# A minibinder against a Cystobacterineae acyl carrier protein

One serine stands out in this site, since it lies in the Asp-Ser motif where acyl carrier proteins typically hold their phosphopantetheine arm. The target was an acyl carrier protein from Cystobacterineae, and the binder a helical minibinder of 75 residues. All structures and binding changes here came from a computer model's assessment of predicted interfaces, not from measurement.

Target: MSGETNGQLSEEALQSFISERIAHWLGTAPEEVDRRVDFTDYQLDSVALASISGELEVRLGRRLSPNLLWEYPTIERLSAYLTRPPGMEQKQAPGRG

Starting binder: SPEVDAEFRMLRLEFGFAVGRVEGAGAGLSDEVVRAYERAESALEENRSHDEKKRDILEDLERIIERLRRRAQQQ

The binder's first helix lay along the target from Asp45 and that serine, Ser46, to Val58. Each round changed the running best, initially the starting binder. Changed residues are always the binder's, and their contact partners the target's.

## The face from Asp45 to Val58

Round 1 combined p.Phe17Met, p.Glu23Asp and p.Ala25Ser. Phe17 had packed on Ala50, Ser53 and Gly54, Glu23 sat near the like-charged Glu55, and Ala25 grazed Val58. As a result of these changes, predicted affinity decreased. No reliable pose emerged, perhaps because methionine covered that shallow patch less well than a ring.

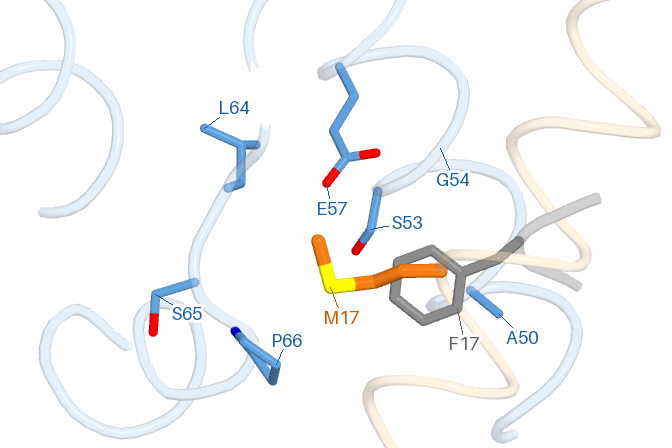
p.Phe17Met near target Ala50, Ser53 and Gly54, with the old side chain gray, the new one orange and target residues blue. Throughout, dashed lines are the polar contacts of just the one model drawn; the text counts only contacts that most of the models share.

Round 2 tried p.Gly16Val, p.Phe17Trp and p.Glu23Asp, adding to the Phe17 and Glu23 sites a glycine whose backbone hydrogen-bonded to that of Ser51. What happened to modelled binding was that it went down. The placement was uncertain; valine and tryptophan may have crowded a close approach between helices.

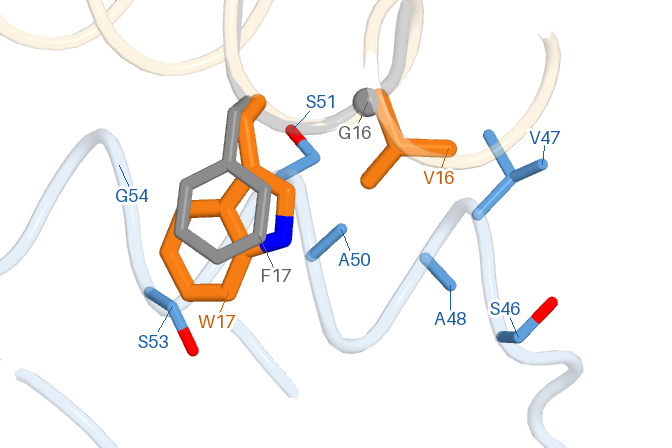
p.Phe17Trp and p.Gly16Val, overlaid on the earlier pose, near target Ala50, Ser51 and Gly54.

Round 3 made p.Arg12Ile, p.Gly20Asn and p.Arg21Ile. Arg12 had paired with Asp45 and packed on Val47, while Gly20 skimmed Ser51, Gly54 and Glu55. Arg21 lay over Gly54 and Val58, salt-bridged to Glu57 but close to Arg63. In this variant, the predicted bond with the target was weaker than in the running best. It had no dependable pose, possibly because the isoleucines could not replace the salt bridges.

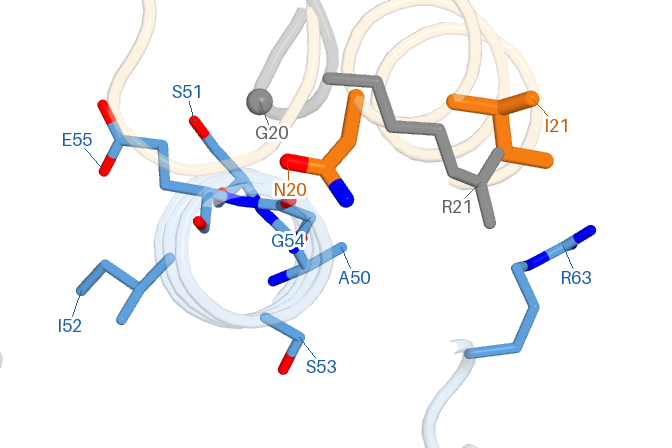
p.Arg21Ile and p.Gly20Asn, overlaid on the earlier pose, near target Gly54, Glu55 and Arg63.

Round 4 brought p.Arg12Lys, p.Leu13Met and p.Gly24Arg. Arg12 had met Asp45 and Val47, Leu13 rested on Ser46, and Gly24 brushed Glu55 and Val58. The mutant's computed target binding was diminished, and its position unresolved. The first two changes were conservative, making the bulk at 24 a plausible cause.

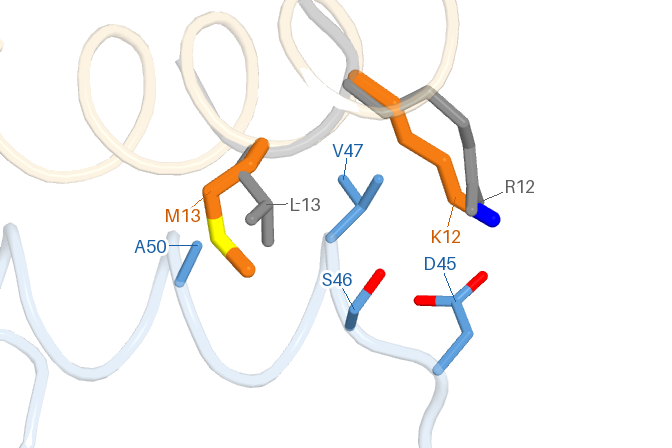
p.Arg12Lys and p.Leu13Met, overlaid on the earlier pose, near target Asp45, Ser46 and Val47.

Round 5 joined p.Phe17Tyr, p.Gly20Gln and p.Glu23Arg, at the ring over Ala50, Ser53 and Gly54, the neighboring glycine and the acid near Glu55. It seemed from the prediction that this set was unfavorable to binding. Although it removed a like-charge pairing, no convincing complex formed; glutamine may have lacked room.

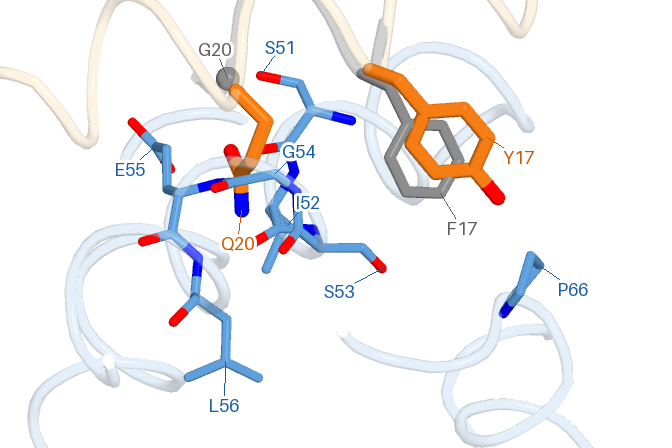
p.Phe17Tyr and p.Gly20Gln, overlaid on the earlier pose, near target Ser51, Gly54 and Glu55.

Round 6 put p.Phe17Tyr, at the same patch, with p.Glu41Arg and p.Glu62Arg, whose glutamates had no steady partners. As a result, predicted affinity increased, and the variant became the running best. Tyr17 kept the ring's packing, extended it to Glu57 and hydrogen-bonded to that acid. Neither arginine made lasting contact, but their charge may have suited the acidic target, so credit could not be assigned.

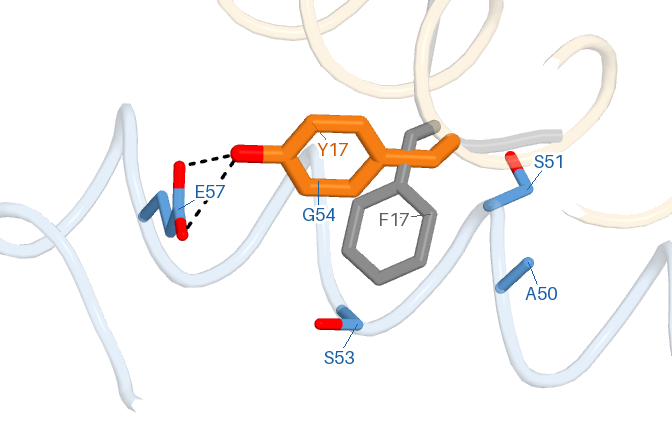
p.Phe17Tyr among target Ala50, Ser53, Gly54 and Glu57.

## The binder's loop and the flanks of the site

Round 7 tested p.Gly26Leu alone, in a binder loop with no regular target contact. Modelled binding went down sharply, leaving no trustworthy pose. Contacts did not explain this, but glycine permits backbone angles that the turn may have needed.

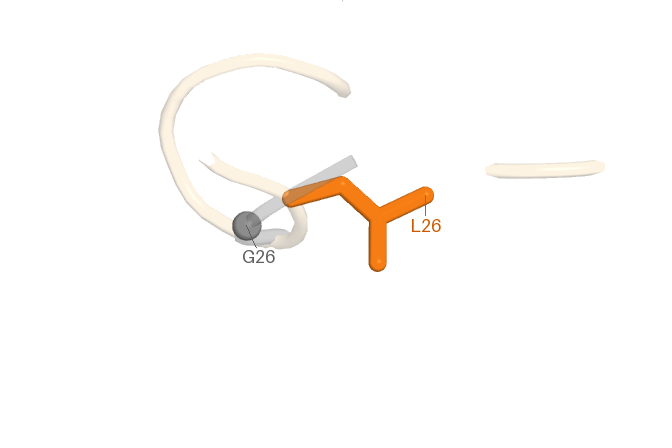
p.Gly26Leu, with no target residue close enough to draw.

Round 8 paired p.Arg12Leu with p.Glu45Arg. Arg12 had bridged to Asp45 and packed on Val47; the binder's Glu45 had no steady partner. In this variant the predicted bond was stronger than in the running best, which it replaced. Leu12 only grazed Val47, Arg45 found no partner, and Tyr17 lost its packing on Ala50 and Ser53. The contacts offered no reason for the gain, but showed that Arg12's salt bridge was dispensable.

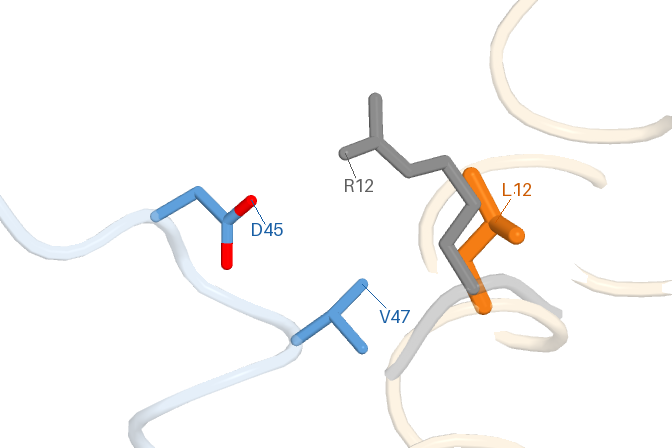
p.Arg12Leu beside target Asp45 and Val47.

Round 9 introduced p.Gly16Ala, p.Tyr17Arg and p.Glu46His. Gly16 had hydrogen-bonded to Ser51, Tyr17 packed on Gly54 and Glu57 and hydrogen-bonded to the latter, and Glu46 had no settled contact. Computed target binding was greatly diminished, with no clear pose. Crowding at 16 or losing the ring could have been responsible.

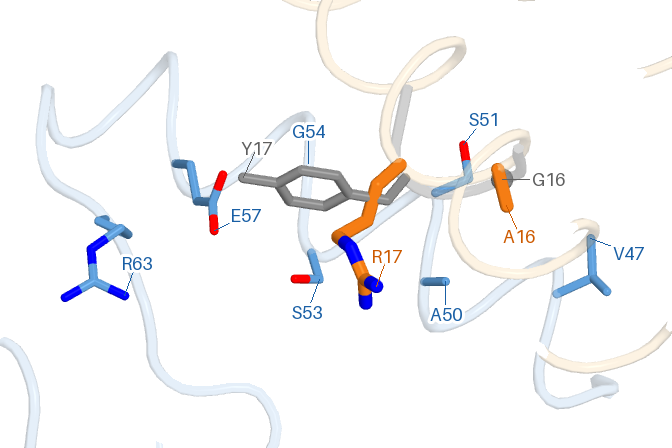
p.Tyr17Arg and p.Gly16Ala near target Ser51, Gly54 and Glu57.

Round 10 comprised p.Leu12Met, p.Arg21Asn and p.Tyr37Gln. Leu12 had brushed Val47, Arg21 covered Gly54 and Val58 while pairing with Glu57, and Tyr37 packed on Val47 and hydrogen-bonded to Asp45. The set seemed highly unfavorable to predicted binding. The model could not place it reliably, perhaps because shorter side chains loosened both ends of the interface.

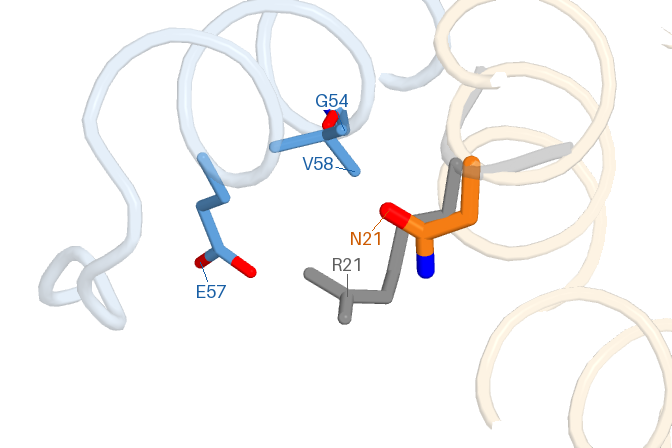
p.Arg21Asn, overlaid on the earlier pose, near target Gly54, Glu57 and Val58.

## Around Gly54, Glu55 and Ser46

Round 11 coupled p.Tyr17Lys, at the ring against Gly54 and Glu57, with p.Gly24Met, at the glycine skimming Glu55 and Val58. As a result, predicted affinity decreased steeply and the pose became uncertain. Lysine's charge suited Glu57 in principle, but it lacked a flat face, and methionine may have been too large.

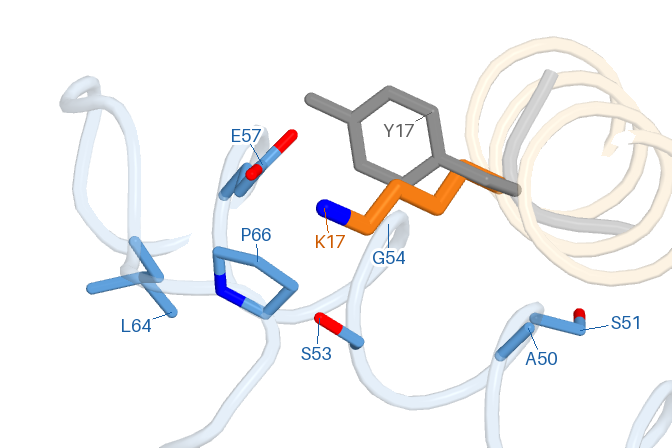
p.Tyr17Lys near target Ser53, Gly54 and Glu57.

Round 12 made p.Leu13Val and p.Gly20Arg. Leu13 had rested on Ser46, and Gly20 lightly touched Ser51, Gly54 and Glu55. Modelled binding went far down, without a credible pose. Arginine probably did not fit where the helices ran so close.

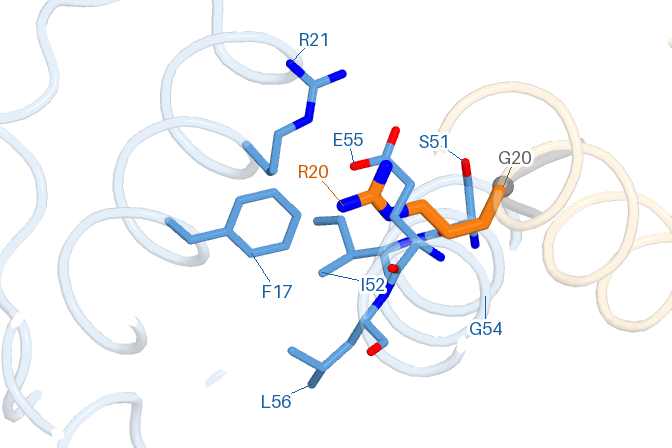
p.Gly20Arg, overlaid on the earlier pose, near target Ser51, Gly54 and Glu55.

Round 13 tested p.Gly24Ala alone, where glycine had grazed Glu55 and Val58. In this variant, the predicted bond was weaker than in the running best. Ala24 packed on both residues, so added contact was no guarantee of improvement; its methyl may have pushed the helices apart.

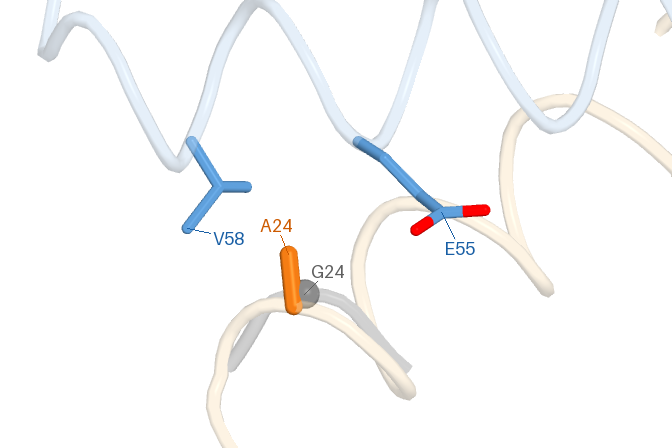
p.Gly24Ala beside target Glu55 and Val58.

Round 14 combined p.Leu13Pro and p.Phe15Leu. Leu13 had packed on Ser46, while Phe15 by then only brushed Val47. Computed target binding was roughly preserved, and the running best stayed. Pro13 skimmed Ser46 and Ala50, and Leu15 had no steady contact, suggesting that neither original side chain contributed much.

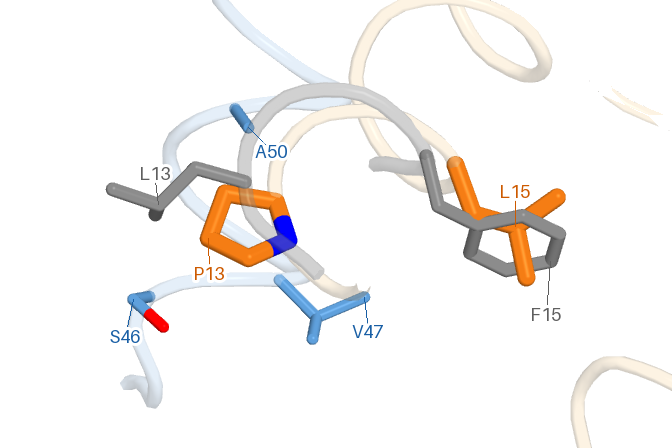
p.Leu13Pro and p.Phe15Leu near target Ser46, Val47 and Ala50.

## The edges of the site and the helix between

Round 15 tested p.Tyr37Arg alone, replacing a second-helix ring that had packed on Val47 and hydrogen-bonded to Asp45. The change seemed favorable to predicted binding and was carried forward. Arg37 kept Val47 and reached the target's Trp25, as did Arg41. Tyr17 regained Ser53, and Gly16 showed a backbone hydrogen bond to Ser51. Arginine's long chain and flat, charged tip probably suited the tryptophan ring.

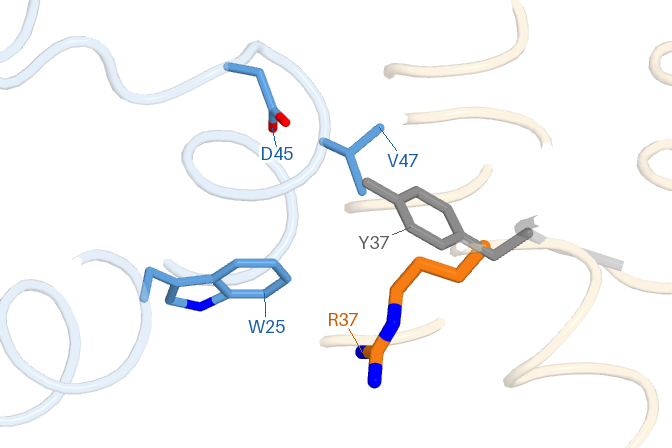
p.Tyr37Arg near target Trp25, Asp45 and Val47.

Round 16 tried p.Leu13Val alone, at the leucine on Ser46. As a result, predicted affinity increased, giving a new running best. Val13 packed on Pro66 instead, and Tyr17 gained a hydrogen bond to the backbone of Leu64. The compact side chain may have let the helix settle toward that target loop. This also cast suspicion on p.Gly20Arg in round 12, although the background differed.

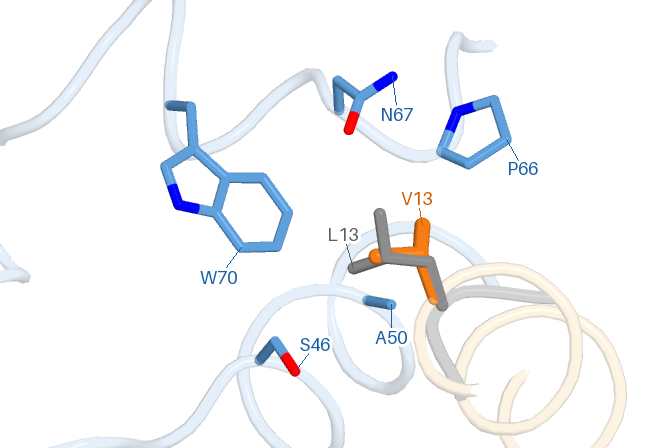
p.Leu13Val near target Ser46, Ala50 and Pro66.

Round 17 repeated p.Gly24Ala on this background, where Gly24 still skimmed Glu55 and Val58. What happened to modelled binding was that it dropped sharply. Alanine again packed on both, reinforcing the inference that even a methyl disturbed the fit.

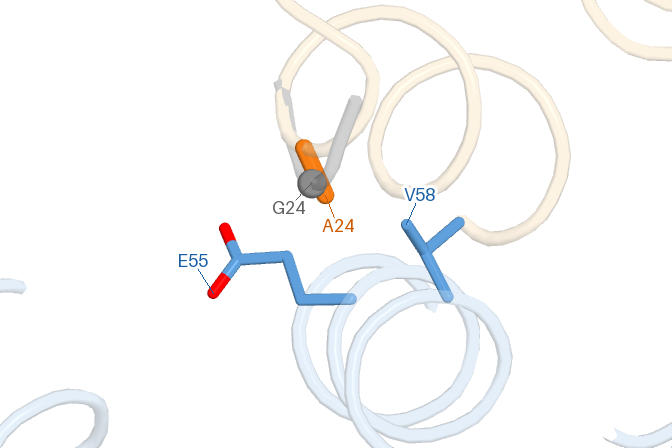
p.Gly24Ala next to target Glu55 and Val58.

Round 18 paired p.Gly20Ala with p.Arg37Ile. Gly20 had grazed Ser51, Gly54 and Glu55, and Arg37 packed on Trp25 and Val47. The predicted bond was much weaker than in the running best, with no secure pose. Either crowding at 20 or isoleucine's shorter reach could have explained it.

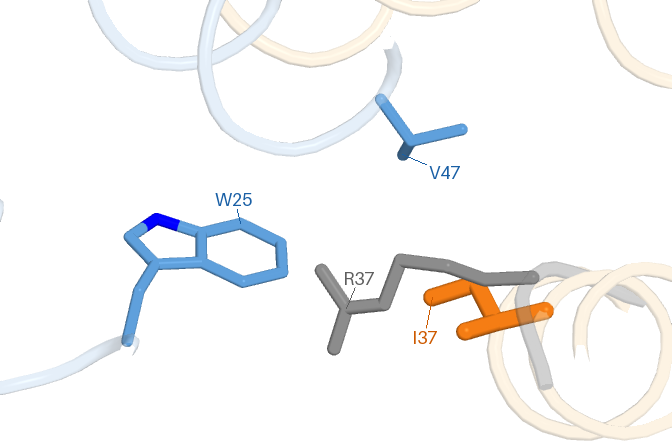
p.Arg37Ile, overlaid on the earlier pose, near target Trp25 and Val47.

Round 19 made p.Gly16Pro, p.Tyr17Phe and p.Val19Ile. Gly16 had hydrogen-bonded to Ser51, which Val19 brushed. Tyr17 packed on Ser53, Gly54, Glu57 and Pro66 and hydrogen-bonded to Glu57 and the Leu64 backbone. Computed target binding was severely diminished, and no pose was reliable. Proline likely distorted the helix, while phenylalanine lacked the bonding hydroxyl.

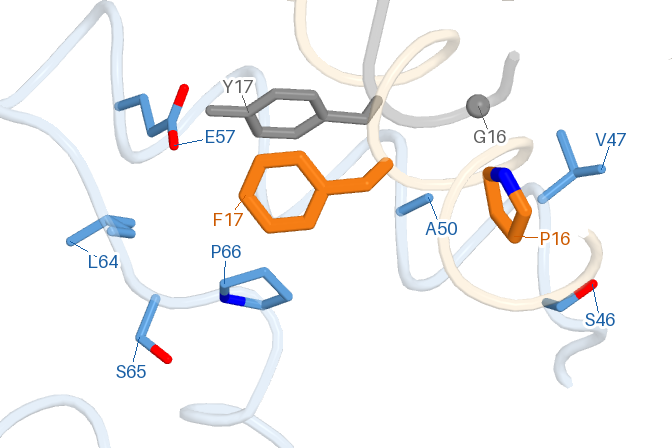
p.Tyr17Phe and p.Gly16Pro near target Ala50, Glu57, Leu64 and Pro66.

## What the site favors

The overall best came from round 16, with a confidently modelled interface and far better predicted binding than the start. It carried p.Arg12Leu, p.Leu13Val, p.Phe17Tyr, p.Tyr37Arg, p.Glu41Arg, p.Glu45Arg and p.Glu62Arg.

Final binder: SPEVDAEFRMLLVEFGYAVGRVEGAGAGLSDEVVRARERARSALRENRSHDEKKRDILEDLRRIIERLRRRAQQQ

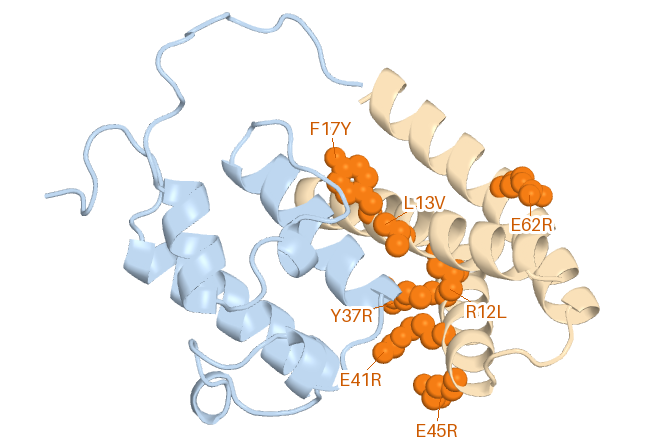
The final complex, target pale blue and binder pale orange, with side chains that differ from the start as orange spheres.

The predictions favored a closely fitting first helix, with glycine at binder positions 16, 20 and 24 facing the target from Ser51 to Val58. Tyr17 supplied a ring for the shallow surface and hydrogen bonds to Glu57 and Leu64, while Arg21 covered Gly54 and Val58 and paired with Glu57. Modest hydrophobic residues suited the near end, Leu12 on Val47 and Val13 on Pro66. On the second helix, Arg37 and Arg41 packed on Trp25 and Val47, with Arg41 salt-bridged to Asp45 and Leu44 resting against it. Only the gains at 13 and 37 were isolated. The binder's Glu23 remained near Glu55, and was never changed alone.

The predictions argued against even alanine at binder position 24, and against leucine at loop position 26. Less directly, because those changes came in combinations, they disfavored side chains at 16 or 20, flexible replacements for the ring at 17, and shorter residues at 21 or 37.